# Mutating a nanobody against a MarR family transcriptional regulator

The target, a MarR family transcriptional regulator: MIKLKRVYLDAEEEDGFRILVDRLWPRGISKEKAHLDLWLKEIAPSNEARKAFDHVPERFASFAKKYQQELSFEEEKTRAVSELTQLMKEHPVITFVYGAKNEHQNHAVVLKEFIEKEVYK

The starting nanobody, numbered sequentially along its chain: DVQLVESGGGLVQAGGSLRLSCAASGFTLSDYDMYWGRQAPGKGREWVSGITMRTGATYYADSVKGRFTISRDNAKNTLYLQMNNLKPEDTALYYCARKDIFNGGKDYWGQGTQVTVSS

Predicted starting complex, target first:
Amino acid sequence: MIKLKRVYLDAEEEDGFRILVDRLWPRGISKEKAHLDLWLKEIAPSNEARKAFDHVPERFASFAKKYQQELSFEEEKTRAVSELTQLMKEHPVITFVYGAKNEHQNHAVVLKEFIEKEVYK
Amino acid sequence: DVQLVESGGGLVQAGGSLRLSCAASGFTLSDYDMYWGRQAPGKGREWVSGITMRTGATYYADSVKGRFTISRDNAKNTLYLQMNNLKPEDTALYYCARKDIFNGGKDYWGQGTQVTVSS
Repeated sequence: MIKLKRVYLDAEEEDGFRILVDRLWPRGISKEKAHLDLWLKEIAPSNEARKAFDHVPERFASFAKKYQQELSFEEEKTRAVSELTQLMKEHPVITFVYGAKNEHQNHAVVLKEFIEKEVYK
Repeated sequence: DVQLVESGGGLVQAGGSLRLSCAASGFTLSDYDMYWGRQAPGKGREWVSGITMRTGATYYADSVKGRFTISRDNAKNTLYLQMNNLKPEDTALYYCARKDIFNGGKDYWGQGTQVTVSS
């Protein structure tokens, strides 16, 4: 089971294994408060994809497509996806933790969908 | 024994079309994410187009979007690249490649087929 949660919300036992999926550390939160089990920055979108999106809602669809391409075909991303699939075998619940404000249009949503549709089944 | 054999390359005038084929043996093509790459003389490898194993989603480099189409025929265990409106800058050795995300992401690629686009 994959859950999504903003890093600024309280960690809960029901979150299971907590993985930060941002490339950069989120502003304004300490390691102690974040309660992360792993920071998997290699799975985050490229700087180029993030900058092109720039949180503009109209650009989300093209961003999602670009990020999905990276997840499938970039060596850094494919190694990170492989590591994540091993963790999914070991942990019944994994939570992707992210910093973005928009809970519906962010890279963690894209990552969850990618894993569920292309990798895990 | 894993083998990828590309064919269909050649000399073509700018604006022309070619269809490349990649015959796979030793594995089932649809069990892997597959892609085409190219290498122009004196340059590094450039990723061109990919197709994913589970959903068959297709992806293209910006330089070829709208001109190239990747496809596969699972019954023939063959990957294709239809290349339309070819430009001199598309001149390169074209190769197909296999990804395996469950096995550390090791790429395997064939010897390639030469595409030469004259102006």

All structures here, and all verdicts on whether a mutation strengthens, weakens or maintains binding, are computed rather than measured.

## Y59N

What happens when tyrosine 59, in the binder's CDR2, becomes asparagine? The variant scores far below the starting design, which remains the incumbent. Y59 lies against the target's K65, Q68, Q69 and F73, whereas the mutant cannot be placed reliably on the target. A short amide probably cannot cover the surface that the ring does.

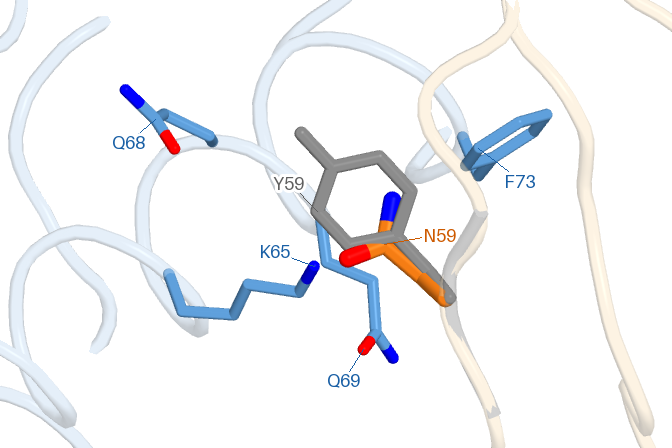
Y59N overlaid on the earlier pose, with the old side chain gray, the new one orange and target residues K65, Q68, Q69 and F73 blue. Throughout, dashed lines are the polar contacts of just the one model drawn; the discussion ignores those that don't recur across predictions.

## G50P

How does proline fare in place of the CDR2 glycine at 50? G50P ranks far worse and is dropped. The glycine only grazes target F73, and with proline the binding geometry is uncertain. Proline adds bulk and restricts the backbone, either of which could disturb the fit.

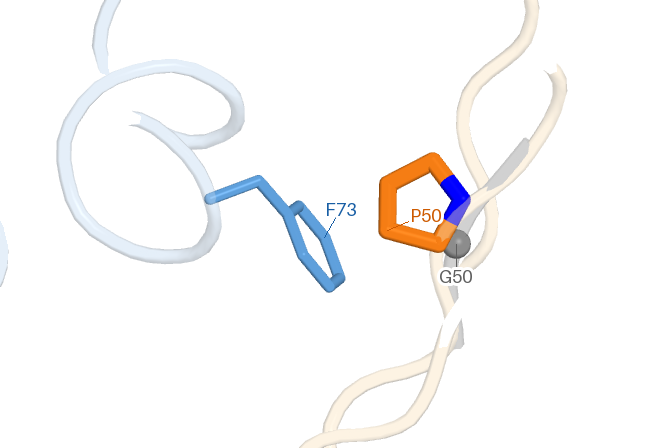
G50P overlaid on the earlier pose, beside target F73.

## M53R

What does arginine do at position 53 of CDR2? M53R scores above the incumbent and takes its place. Methionine makes only glancing contact with target E118, while arginine hydrogen-bonds to the backbone of E118 and V119. Its long side chain ends in hydrogen-bond donors well suited to backbone carbonyls, a likely source of the gain.

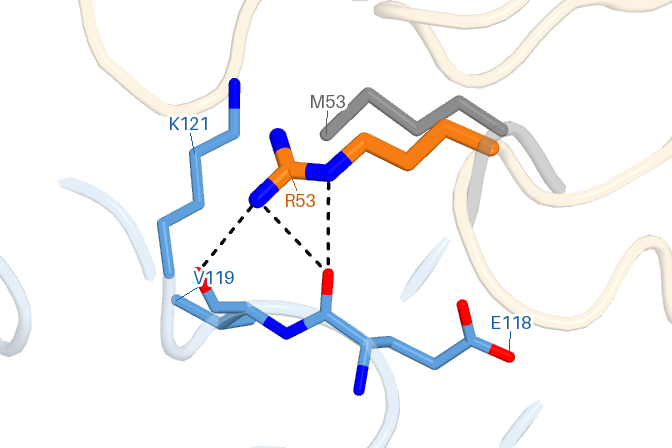
M53R with target residues E118, V119 and K121.

## D33F+Y59R

Suppose D33F in CDR1 arrives together with Y59R in CDR2: where does the pair land? It lands far below the incumbent. Binder D33 rests against target F73 but sits near the like charge of E118, while binder Y59 meets target K65, Q69 and F73. Removing a repulsion might seem helpful, yet the double mutant has no dependable pose, and this step cannot separate the two effects.

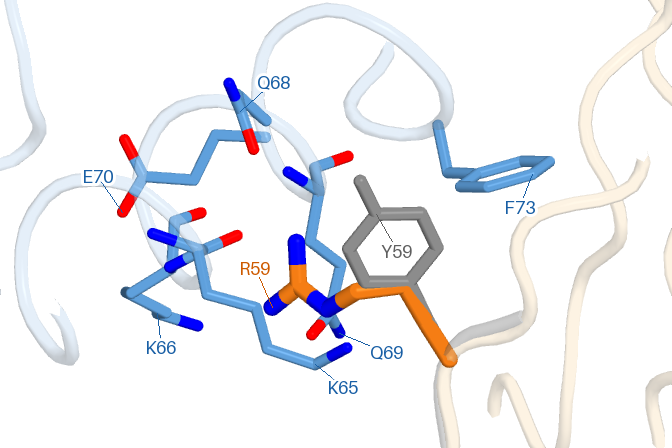
Y59R overlaid on the earlier pose, with target K65, K66, Q68, Q69, E70 and F73.

## G104Y

What follows from putting tyrosine at 104 in CDR3? G104Y ranks worse, so glycine stays. The glycine's backbone hydrogen-bonds to target S82, whereas tyrosine finds no lasting partner, and binder F102 also loses touch with target T85. The added ring may shift the loop away from this target helix.

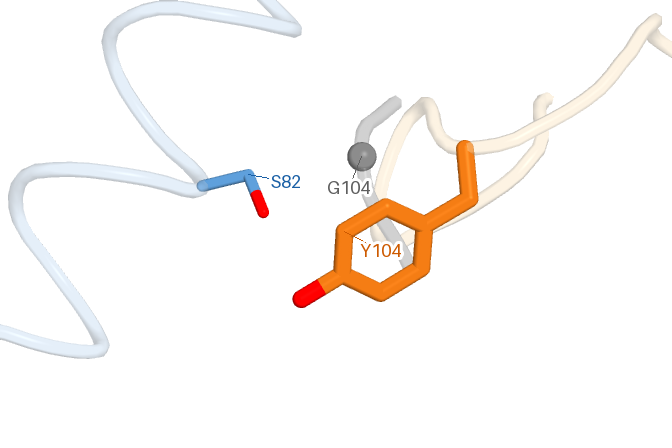
G104Y beside target S82.

## T55N

How does one small polar residue compare with another at 55 in CDR2? T55N scores far below the incumbent. Threonine nestles against target E118 and hydrogen-bonds to it through both backbone and side chain. Asparagine keeps only side-chain bonding, and binder T52 loses its own bond and packing with E118. The two threonines seem to hold the glutamate together, in a geometry that polarity alone does not reproduce.

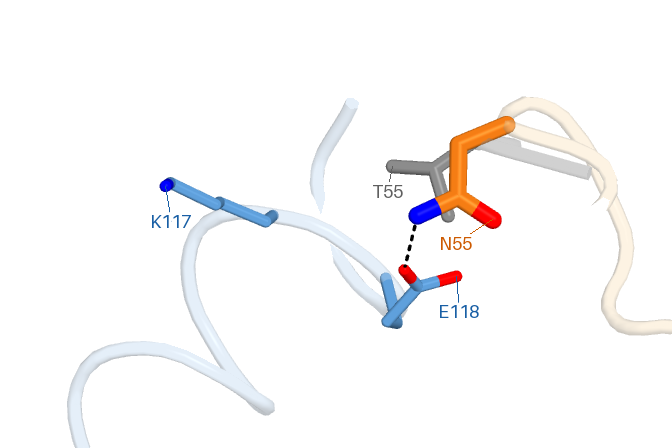
T55N with target residues K117 and E118.

## Y35I+Y59H

What if two tyrosines change at once, through Y35I in CDR1 and Y59H in CDR2? The pair ranks worse and is set aside. I35 still touches target F73, and H59 covers the tyrosine's patch of K65, Q69 and F73, plus Q68. The losses lie elsewhere: binder D33 leaves target F73, binder K99 leaves T78, and binder G104 no longer bonds to S82. The smaller side chains may change how the nanobody sits, though neither can be blamed alone.

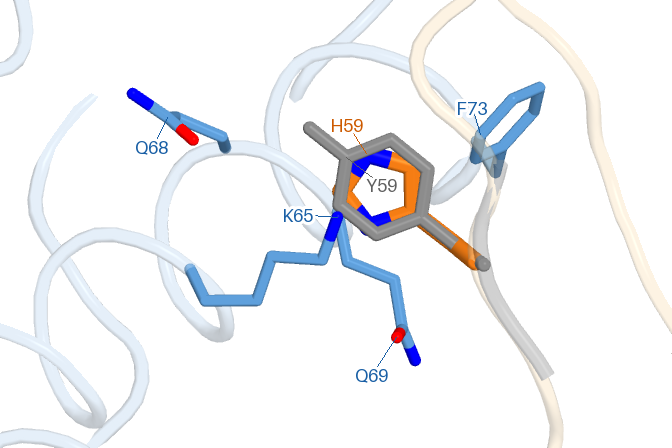
Y59H with target residues K65, Q68, Q69 and F73.

## M34N+F102L

Where does M34N in CDR1, joined by F102L in CDR3, leave the design? This variant ranks better and becomes the incumbent, with R53 retained. Position 34 only brushes target F73, before and after. F102 leans on target T85 and V119, whereas L102 makes a backbone hydrogen bond to S82.

Nearby, binder I101 gives up its backbone bond to S82 and settles against target V81 and F114, while binder T55 gains contact with target K117. A snugger hydrophobic fit for CDR3 could explain the result, but neither mutation is tested by itself.

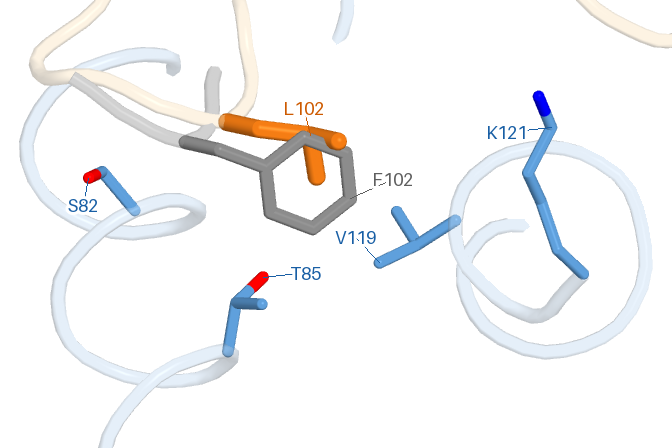
F102L with target residues S82, T85, V119 and K121.

## G50V

And what of valine at binder position 50? G50V scores far below the new incumbent. Glycine's faint contact with target F73 gives way to a complex that cannot be modelled with confidence. Valine lacks proline's ring yet also fares badly, which points toward a shortage of room.

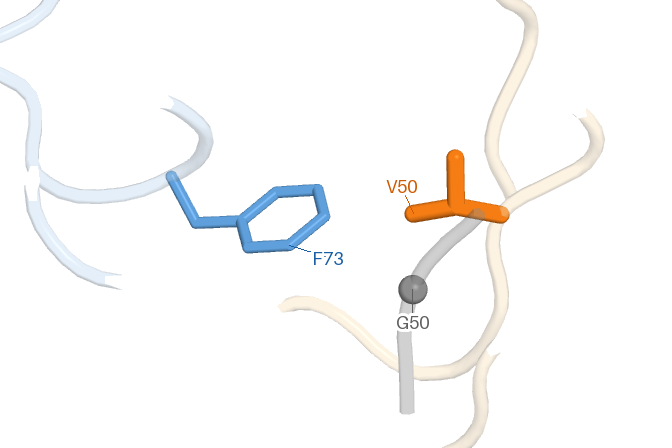
G50V beside target F73.

## R54I

What comes of trading the CDR2 arginine at 54 for isoleucine? R54I scores above the incumbent and is carried forward. Arginine lies along target E118, Y120 and K121 and hydrogen-bonds to the backbone of Y120. Isoleucine forfeits that bond but keeps those neighbors and adds V119.

Binder R53 also loses its bond to the E118 backbone, and binder T55 its contact with K117. Nonpolar packing against the end of the target chain apparently outweighs these losses.

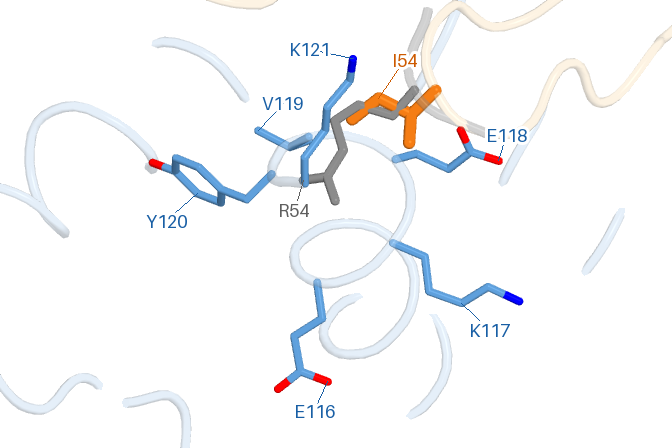
R54I with target residues E116 through K121.

## Y35M+G50A

How do Y35M in CDR1 and G50A in CDR2 perform together? They rank far worse, and neither is kept. In the incumbent, Y35 presses on target F73 and G50 skims it; the mutant has no trustworthy placement. Losing the ring, adding a methyl group, or both may spoil the space around F73.

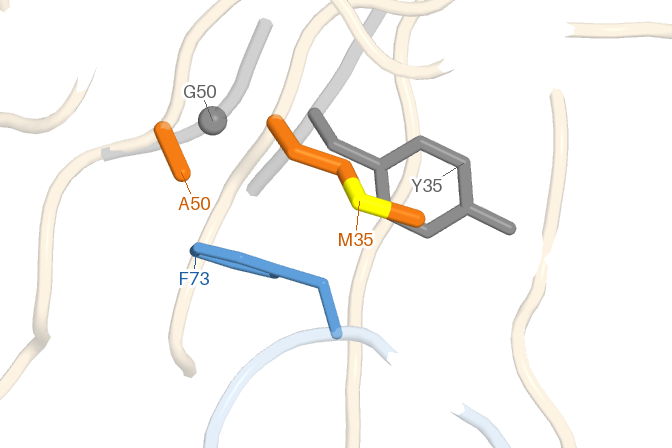
Y35M+G50A with target F73.

## D33Y

What is the effect of tyrosine at 33 in CDR1? D33Y scores below the incumbent, so aspartate stays. D33 touches target F73, while tyrosine reaches S72, F73 and F114 and hydrogen-bonds to the backbone of E118. Binder T52, however, loses contact with F73. That displacement may matter, but the contacts do not readily explain the drop.

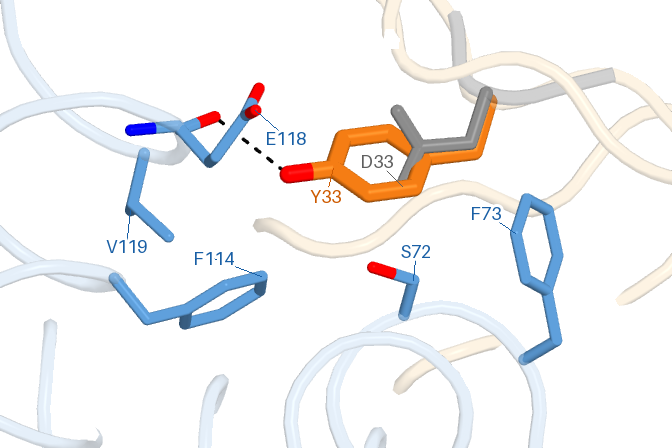
D33Y with target residues S72, F73, F114, E118 and V119.

## Y59S+K99Q

What results when Y59S in CDR2 accompanies K99Q in CDR3? The combination ranks far worse than the incumbent. Y59 spans target K65, Q68, Q69 and F73, and K99 lies against target F73 and T78. The mutant's pose is too uncertain to give new contacts. Both mutations shorten side chains that border F73, so either could contribute.

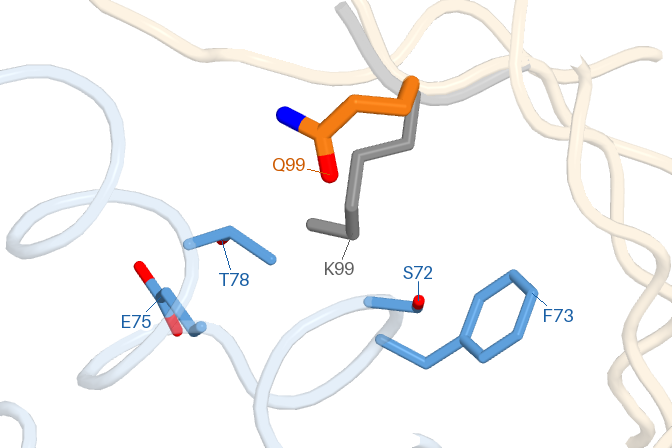
K99Q overlaid on the earlier pose, with target S72, F73, E75 and T78.

## Y59R

How does Y59R behave by itself? It scores far below the incumbent. Of the tyrosine's target partners, K65, Q68, Q69 and F73, arginine retains only Q69. Binder T52 also loses its packing and hydrogen bond with target E118, and binder I54 leaves Y120, although binder L102 gains V119. A long, flexible side chain appears to be a poor substitute for a flat ring, and Y59R may be enough to account for the earlier D33F+Y59R result.

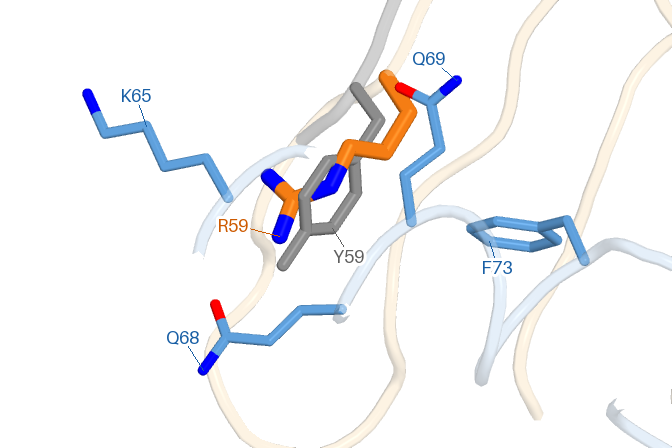
Y59R with target residues K65, Q68, Q69 and F73.

## Y59T

Where does threonine at the same binder position rank? Y59T ranks far worse, and tyrosine stays. Threonine likewise reaches only target Q69, and binder T52 slips off target F73. Since threonine also carries a hydroxyl, the tyrosine's breadth and reach are probably what is missing.

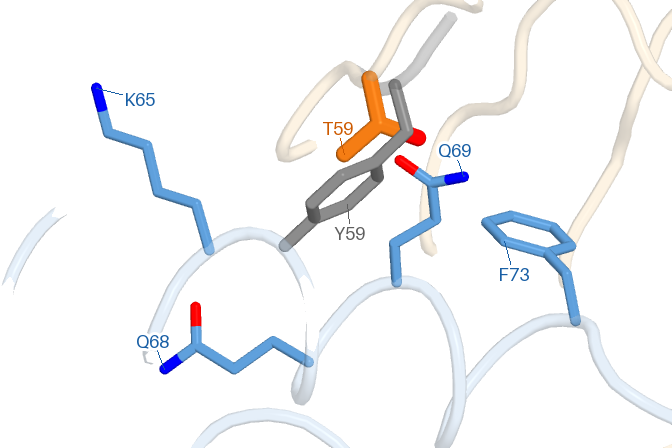
Y59T with target residues K65, Q68, Q69 and F73.

## G50L

What does leucine make of position 50 in CDR2? G50L scores far below the incumbent. Where glycine sits just within reach of target F73, leucine leaves no credible bound arrangement. Crowding would fit this result along with those for proline, valine and the alanine-containing pair.

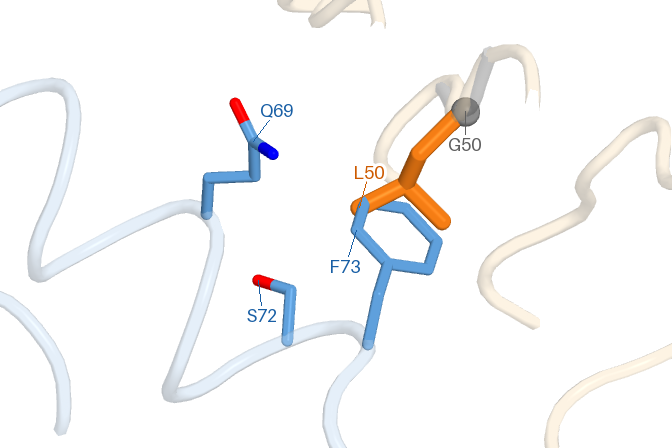
G50L overlaid on the earlier pose, with target Q69, S72 and F73.

## M34N+M53R+R54I+F102L

Which design ranks best overall? It is the incumbent carrying M34N+M53R+R54I+F102L, which scores far above the start and has a confidently predicted interface.

Its sequence is: DVQLVESGGGLVQAGGSLRLSCAASGFTLSDYDNYWGRQAPGKGREWVSGITRITGATYYADSVKGRFTISRDNAKNTLYLQMNNLKPEDTALYYCARKDILNGGKDYWGQGTQVTVSS

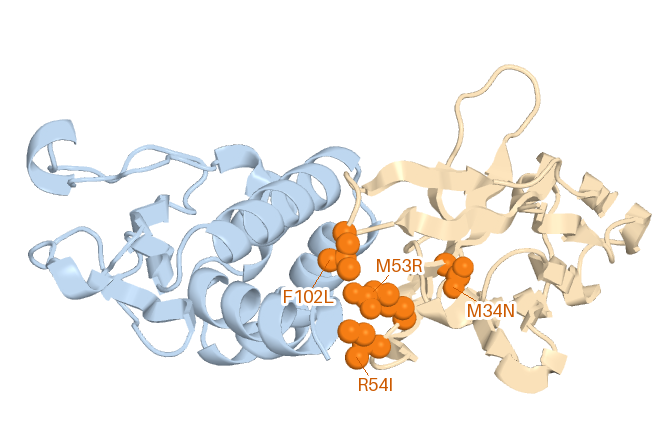
The final complex, with the target pale blue, the binder pale orange and the side chains that differ from the start as orange spheres.

So what does this target want from a binder? The predictions favor a close fit around target F73, supplied by binder D33, Y35, framework W47, T52, Y59 and K99. They favor tyrosine at 59, spread across the helix from K65 to F73, and glycine at 50. The case for Y35 and K99 is less direct, because they change only in paired mutations.

At the target's C-terminal end, the predictions favor threonines at binder positions 52 and 55 to hydrogen-bond with E118, arginine at 53 to reach the V119 backbone, and nonpolar isoleucine at 54 to lie along E118 through K121.

Along the target helix from T78 to T85, the favored design uses aliphatic side chains in CDR3. In the final model, binder I101 meets T78 and V81, L102 rests on T85, and the backbone of G104 bonds to S82. L102 is supported only in company with N34.

The predictions argue against adding a side chain at binder position 50, replacing the tyrosine at 59, putting asparagine at 55, or placing a large ring at 33 or 104. Extra contacts at one position do not guarantee stronger predicted binding, so each mutation is best judged together with what its neighbors gain and lose.